# Stepwise changes to a minibinder against a putative nucleotidyltransferase domain

The target was a putative nucleotidyltransferase substrate binding domain-containing protein from Actinomycetes.

Target sequence: MEHSGEHRGRLDLKAGGLVPIASLGRWIAVVSGDDRGSTVTRLRRGEQAGLLTVDETETLVRAFEYVYGLVLGREIEAIRAGDTAATTWIAPNQLDTLTRRYLREAFRAVAEVQNRLDGEWVARLS

Starting binder sequence: QNFSESFKDASKDFLASAADLFKAKADYLKAIDNDDDDVDEKLDEARRRIEETSEAFNKAMEVWEEDNS

A model of the two together, with the target as the first chain:
Amino acid sequence: MEHSGEHRGRLDLKAGGLVPIASLGRWIAVVSGDDRGSTVTRLRRGEQAGLLTVDETETLVRAFEYVYGLVLGREIEAIRAGDTAATTWIAPNQLDTLTRRYLREAFRAVAEVQNRLDGEWVARLS
Amino acid sequence: QNFSESFKDASKDFLASAADLFKAKADYLKAIDNDDDDVDEKLDEARRRIEETSEAFNKAMEVWEEDNS
């Protein structure tokens, strides 16, 4: 629909960040047979079920919580400014260098986990 | 647990497109100082793909839940 065209040059941290990680948590919950709980709980149960390593779980949880904090901070600022048109789309130039670097590494790490799950687990679902 | 071919296909499409999305976002953050327009187009394409695969994935999840409730 209008997800990318209106926000050229920006990153959507909610629909394009948090939601895909939450959907991964939902997939893990279904595959492991226990679909209860929050995103973080589902990811940790994925570790307990052997779908995720300890390091992969910490990668996903830390990325989710970090991005969640950025989204929450922007929502709070929008409320304080009375900005009803505010969005969770972020221009990268509004982020300091350390934040951009951390996000880059977190996103690459999330992608690597998702690729491993695709390569190792989808074929095993019978 | 047995999963249908439709569920397996939707899962694969979702996982692959989500990985592509996050990689495209990482590449975009790496290239912002270079003003690389190709990175913008790849990010836009990854967003379109994950939207399509997420819809199919959500439907496959609903079917699975119905069959296993």
């Amino acid at each position: 629909m209008e997800h990318s065209g209106e926000h050229r040059g920006r990153l959507d941290l909610k629909a394009g960040g948090l939601v895909p990680i939450a959907s991964l948590g939902r997939w893990i919950a279904v595959v492991s047979g226990d679909d209860r709980g929050s995103t973080v709980t589902r990811l940790r149960r994925g570790e307990q079920a052997g779908l995720l390593t300890v390091d992969e779980t910490e990668t996903l949880v830390r990325a989710f919580e970090y991005v969640y904090g950025l989204v929450l901070g922007r929502e709070i600022e929008a409320i304080r400014a009375g900005d009803t048109a505010a969005t969770t789309w972020i221009a990268p130039n509004q982020l300091d260098t350390l934040t951009r670097r951390y996000l880059r590494e977190a996103f690459r790490a999330v992608a690597e986990v998702q690729n491993r799950l695709d390569g190792e687990w989808v074929a095993r679902l019978s | 647990q047995n999963f249908s071919e439709s569920f397996k296909d939707a899962s694969k499409d979702f996982l692959a497109s989500a990985a592509d999305l996050f990689k495209a976002k990482a590449d975009y953050l790496k290239a912002i100082d270079n003003d690389d327009d190709d990175v913008d187009e790849k990010l836009d394409e990854a967003r379109r793909r994950i939207e399509e695969t997420s819809e199919a994935f959500n439907k496959a999840m609903e079917v699975w839940e119905e069959d296993n409730s």

All structures and binding effects here were computed, and confirming them would take experiments.

## Step 1: Ala26Gly

Ala26Gly, in the binder's first helix, left predicted binding about the same. The alanine had rested against target Arg104, Phe107 and Arg108, whereas glycine only grazed the first two. The methyl group apparently contributed little, and the starting sequence remained the working design.

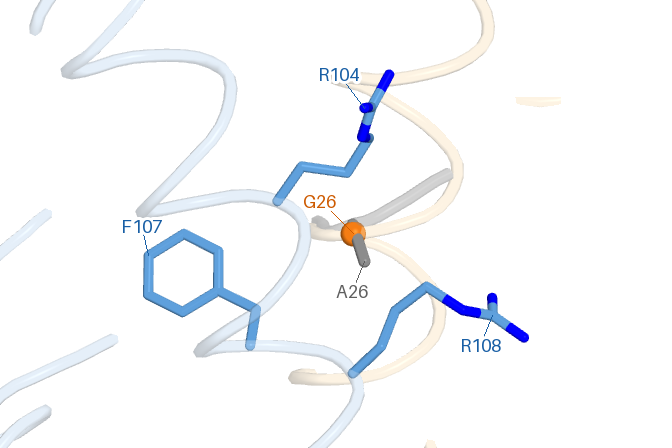
Ala26Gly is shown with the old residue in gray, the new one in orange, and target Arg104, Phe107 and Arg108 in blue. Here and below, any dashes link polar atoms that lie close in one sampled model; only those that persist from model to model count as bonds in the text.

## Step 2: Phe14Arg/Leu15Ile/Tyr28Pro

Phe14Arg/Leu15Ile/Tyr28Pro was predicted to impair binding severely and was discarded. In the first helix, Phe14 had lain against target Ser23 and Leu24, Leu15 against target Trp27, Leu117 and Asp118, and Tyr28 against target Gly9, Leu11 and Pro92. The variant could not be placed reliably, so its contacts were unknown. Proline may have disrupted the helix, but no change was isolated.

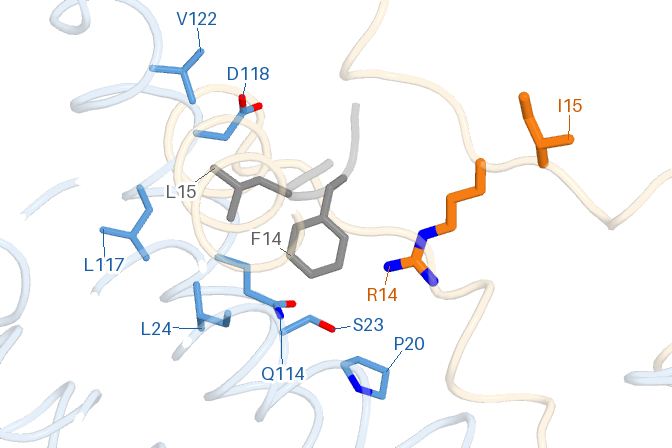
Phe14Arg and Leu15Ile are overlaid on the earlier design's pose, near target Ser23, Leu24, Leu117 and Asp118.

## Step 3: Asp44Ser

With Asp44Ser, in the second helix, the modelled interface was no better or worse. Neither side chain touched the target consistently, which probably explained the indifference. Asp44 stayed.

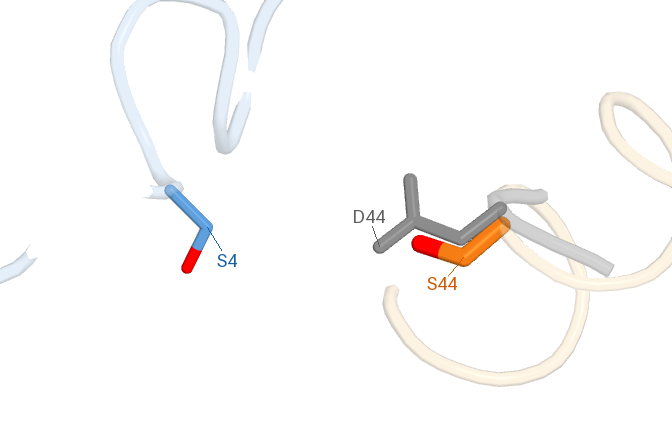
Asp44Ser is shown with target Ser4.

## Step 4: Lys25Ile

Lys25Ile, in the first helix, was predicted to improve binding and entered the working design. Lysine had touched target Leu11 and Phe107 while hydrogen bonding to the backbone of target Asp12 and Gly16. Isoleucine gave up those bonds but fitted against Leu11, Gly16 and Phe107. Removing a charge from this partly hydrophobic site may have outweighed the loss.

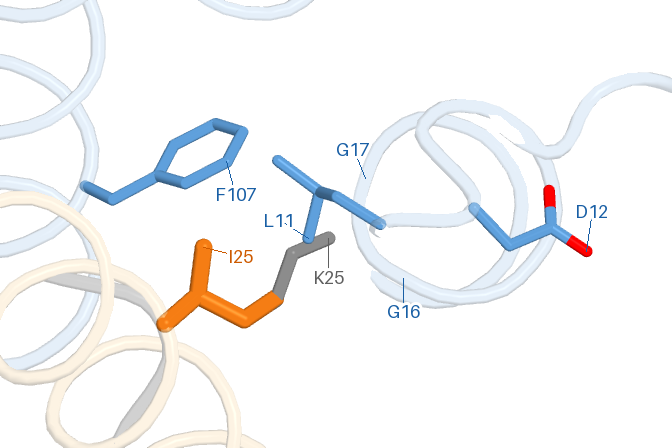
Lys25Ile appears among target Leu11, Asp12, Gly16 and Phe107.

## Step 5: Asp40Leu

The modelled interface improved with Asp40Leu, which was carried forward. Early in the second helix, aspartate had just brushed target Arg8, and leucine only brushed target Arg8 and Gly9. The benefit may have been indirect: binder Asp37 gained a salt bridge to target Arg8, and binder Phe57 met target Ser23.

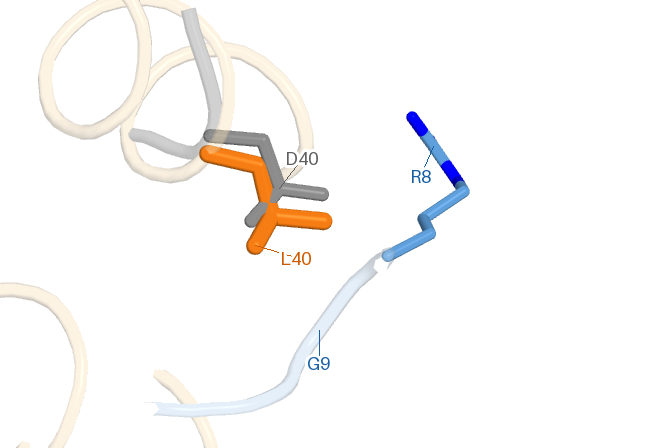
Asp40Leu is shown beside target Arg8 and Gly9.

## Step 6: Ile25Leu/Lys30Glu/Arg47Lys

With Ile25Leu/Lys30Glu/Arg47Lys, the modelled interface deteriorated, and the set was dropped. Leu25 still reached target Phe107 but lost Leu11 and Gly16. On the second helix, Lys47 kept arginine's hydrogen bond to the target Arg10 backbone but no longer lay against target Trp89. Glu30 gained a salt bridge to target Arg108, apparently too little to offset the lost packing.

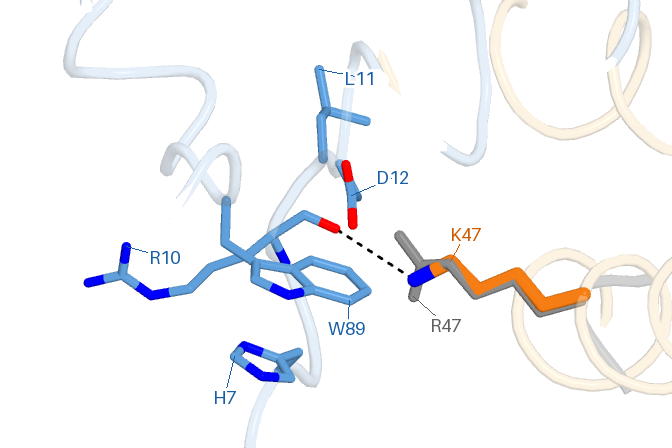
Arg47Lys is shown with target Arg10, Leu11, Asp12 and Trp89.

## Step 7: Phe3Val/Lys12Tyr/Met61Asp

Phe3Val/Lys12Tyr/Met61Asp made little difference to predicted binding and was not kept. In the binder's opening loop, Val3 retained target Leu125 but lost Val30 and Val31. Tyr12 replaced a salt bridge to target Asp118 with packing, while Asp61 exchanged packing against target Arg26 and Val30 for a salt bridge to Arg26. Gains and losses may have cancelled.

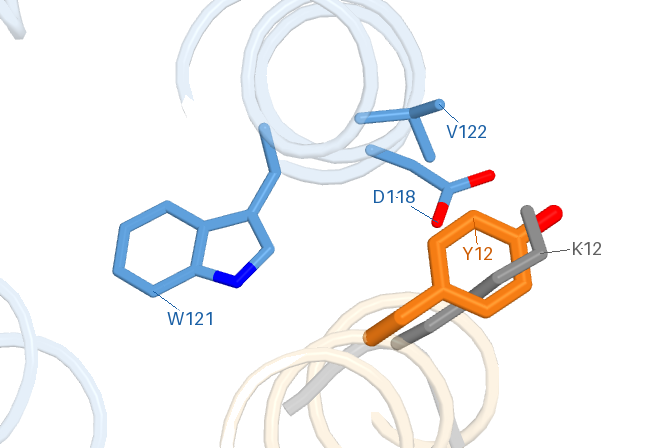
Lys12Tyr appears beside target Asp118, Trp121 and Val122.

## Step 8: Ala16Ser/Ala26Gly/Arg47Glu

Ala16Ser/Ala26Gly/Arg47Glu was predicted to impair binding and was set aside. Ser16, like alanine, only skimmed target Asp118, and Gly26 again lost packing. Glu47 abandoned both the target Arg10 backbone and Trp89. That made it the likeliest cause, since Ala26Gly had been tolerated earlier, although this step could not separate the changes.

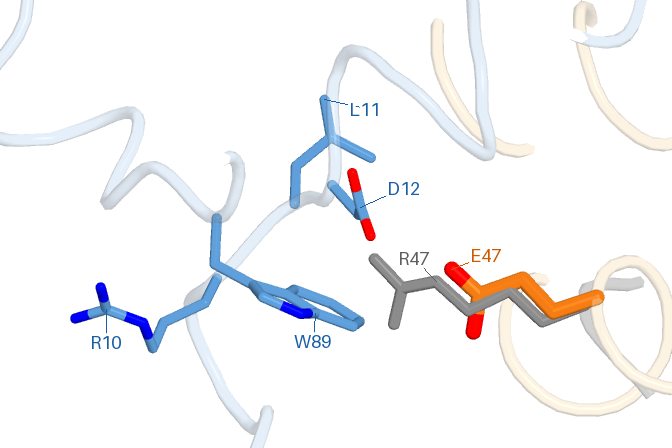
Arg47Glu is drawn with target Arg10, Leu11, Asp12 and Trp89.

## Step 9: Arg47Gln

On its own, Arg47Gln made the modelled interface deteriorate, so arginine stayed. Glutamine still touched target Trp89 and hydrogen bonded to the backbone of target Arg10, even adding a bond to Asp12. These contacts did not explain the result; arginine's charge or broad, flat tip may have mattered.

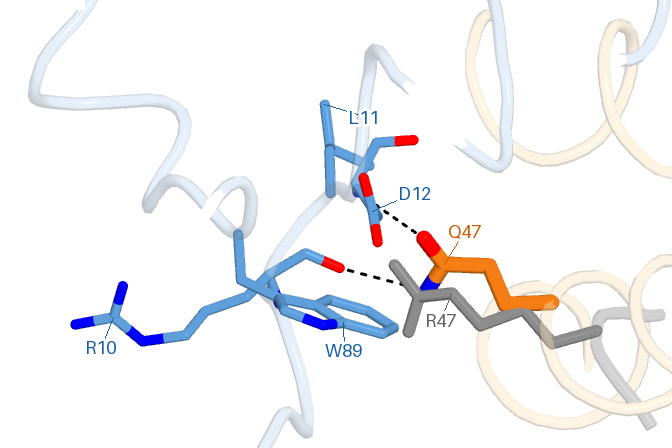
Arg47Gln is shown near target Arg10, Asp12 and Trp89.

## Step 10: Trp64His

Trp64His, late in the second helix, left the modelled interface essentially unchanged and was not adopted at this step. Both rings rested on target Val30, suggesting that this contact did not need tryptophan's bulk.

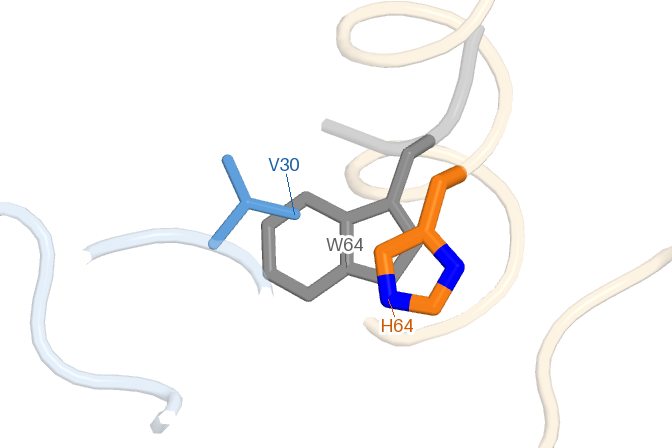
Trp64His appears next to target Val30.

## Step 11: Ile25Gln

Ile25Gln was predicted to improve binding and joined the working design. Glutamine preserved isoleucine's contacts with target Leu11, Gly16 and Phe107 and restored a hydrogen bond to the Gly16 backbone. It plausibly offered some of the original lysine's hydrogen bonding without the cost of burying a charge.

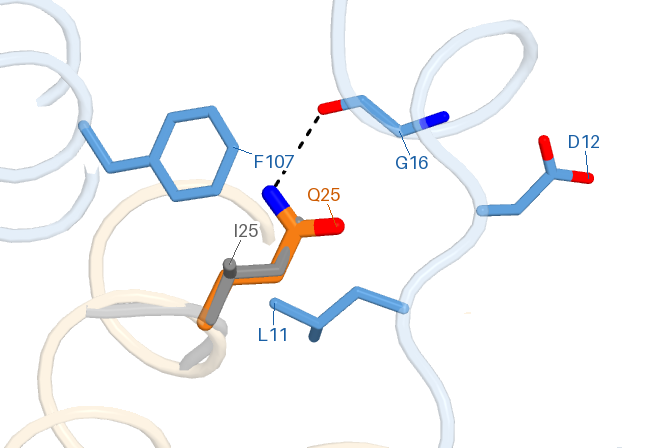
Ile25Gln is drawn among target Leu11, Asp12, Gly16 and Phe107.

## Step 12: Phe3Tyr/Leu15Met/Lys30Glu

After Phe3Tyr/Leu15Met/Lys30Glu, predicted binding held level, and the working design stood. The ring at binder position 3 moved from target Val30 to Leu125. Met15 kept target Trp27, Leu117 and Asp118 while trading Trp121 for Leu24. Glu30 removed a positive charge beside target Arg104 and paired with target Arg108, but this attractive chemistry brought the combination no net gain.

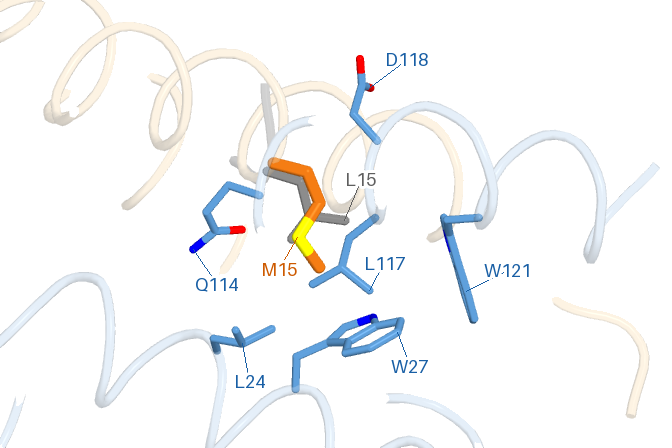
Leu15Met is shown with target Leu24, Trp27, Leu117, Asp118 and Trp121.

## Step 13: Gln25Phe

The modelled interface deteriorated sharply with Gln25Phe, and glutamine was retained. The ring touched the same target residues, Leu11, Gly16 and Phe107, but could not hydrogen bond to Gly16. Isoleucine had managed without that bond, so the size of the setback suggested that a bulky, rigid ring also fitted poorly against the target backbone.

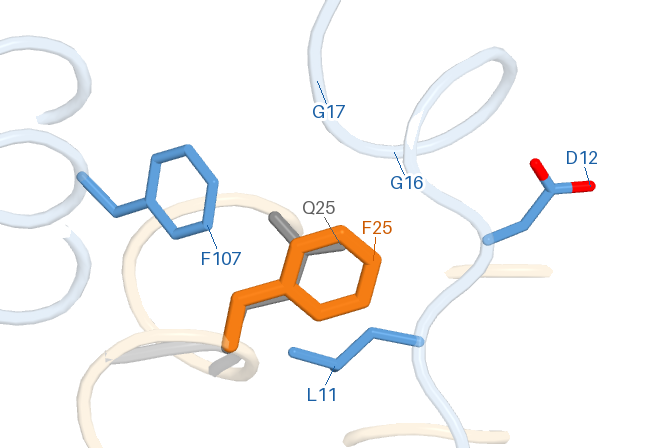
Gln25Phe appears with target Leu11, Gly16, Gly17 and Phe107.

## Step 14: Glu45Ala

Glu45Ala had no appreciable effect on predicted binding and was not carried forward. Neither residue at this second-helix position made lasting contact with the target, so there was presumably little to gain or lose.

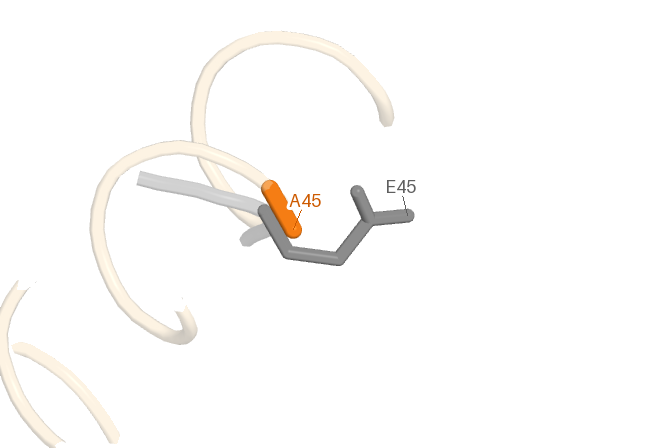
Glu45Ala is shown with no target residue near enough to draw.

## Step 15: Phe14Tyr/Glu62Asp/Trp64His

With Phe14Tyr/Glu62Asp/Trp64His, the modelled interface improved, and all three changes were kept. Tyr14 stayed against target Ser23 but lost Pro20 and Leu24. Asp62 formed a salt bridge to target Arg26 where glutamate had made no stable contact, and His64 maintained the packing against target Val30. The bridge was a plausible contributor, and Trp64His alone had been neutral, but no single change could be credited.

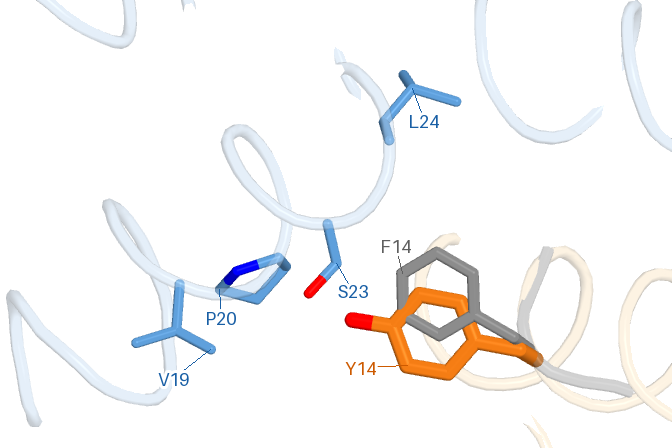
Phe14Tyr is drawn beside target Val19, Pro20, Ser23 and Leu24.

## Step 16: Phe3Trp/Phe22Ala/Asp37Glu

Phe3Trp/Phe22Ala/Asp37Glu was predicted to impair binding and was rejected. In the first helix, Phe22 had nestled among target Gly17, Pro20, Ile21, Phe107, Val110, Ala111 and Gln114, whereas alanine reached only Ala111. Trp3 added target Val30, and Glu37 preserved the salt bridge to target Arg8, so emptying that largely hydrophobic pocket seemed the most likely cause.

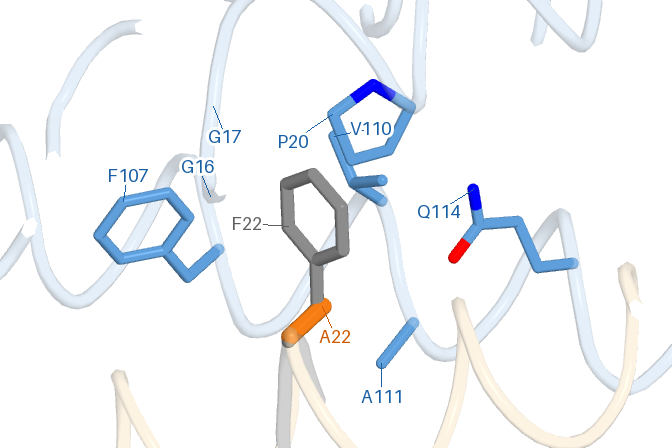
Phe22Ala is shown among target Gly17, Pro20, Phe107, Val110, Ala111 and Gln114.

## Step 17: Ile32Met

Predicted binding stayed much the same with Ile32Met, late in the first helix, and isoleucine remained. Methionine kept the contact with target Pro92 and extended to target Asn93 and Arg100. The extra reach may have been offset by the cost of ordering a flexible side chain.

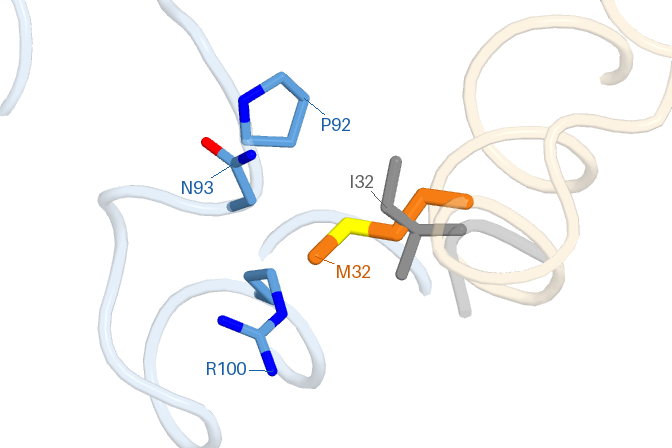
Ile32Met appears near target Pro92, Asn93 and Arg100.

## Step 18: Met61Asp

Met61Asp, in the second helix, was predicted to impair binding greatly and was discarded. Methionine had covered target Arg26, Trp27 and Val30; aspartate offered only a salt bridge to Arg26, and binder Ser11 also lost its hold on target Trp27. Lost hydrophobic packing was a plausible cause, yet the same change had been tolerated in step 7. Its companions may have compensated there, or methionine may have mattered more once it reached Trp27.

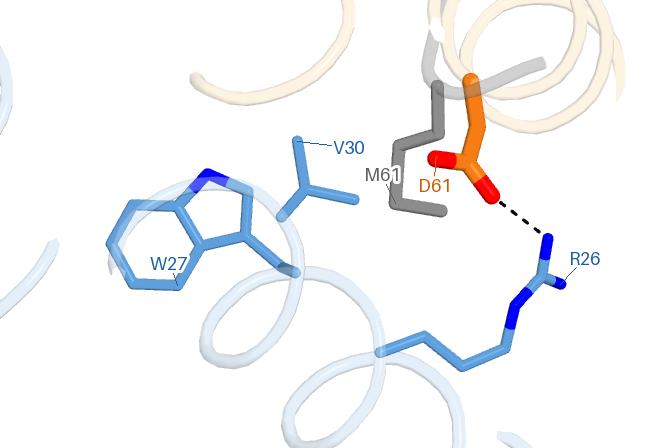
Met61Asp is drawn with target Arg26, Trp27 and Val30.

## The final design

The best design came from step 15 and carried Phe14Tyr/Lys25Gln/Asp40Leu/Glu62Asp/Trp64His. Together these were predicted to improve binding greatly over the start, and the interface was modelled with confidence.

Final binder sequence: QNFSESFKDASKDYLASAADLFKAQADYLKAIDNDDDDVLEKLDEARRRIEETSEAFNKAMDVHEEDNS

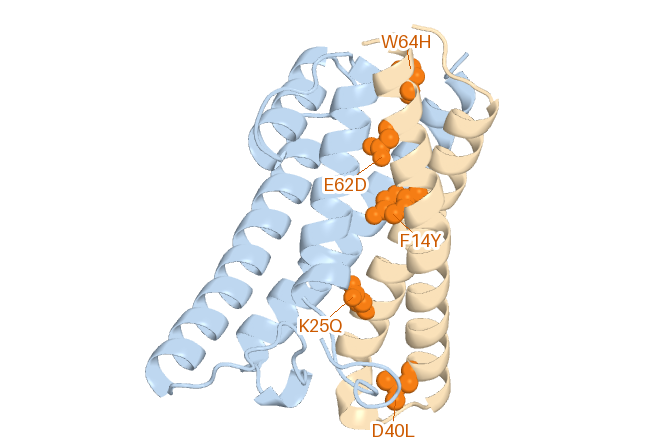
The whole final complex shows the target in pale blue, the binder in pale orange and the side chains that differ from the start as orange spheres.

## What this target wants from a binder

The predictions favored a largely hydrophobic face on the binder's first helix: a large ring at 22 between target Pro20 and Phe107, Leu15 against target Trp27, and Tyr28 and Leu29 against target Leu11 and Pro92. Support for these came from contacts and combined changes. Single changes gave clearer evidence at binder position 25, where glutamine, neutral and able to hydrogen bond to target Gly16, did best.

On the second helix, the models favored leucine over aspartate at 40, arginine at 47 beside target Arg10 and Trp89, and methionine at 61 over target Trp27 and Val30. Binder Asp62, paired with target Arg26, was favored as part of a set with Tyr14 and His64. Binder positions 26, 32, 44, 45 and 64 tolerated the single changes tried.

The predictions argued against phenylalanine at 25, replacing Arg47, and introducing aspartate alone at 61, and less directly against shrinking Phe22 or putting proline in the first helix. They did not reliably reward a new salt bridge, particularly when packing was lost along the way.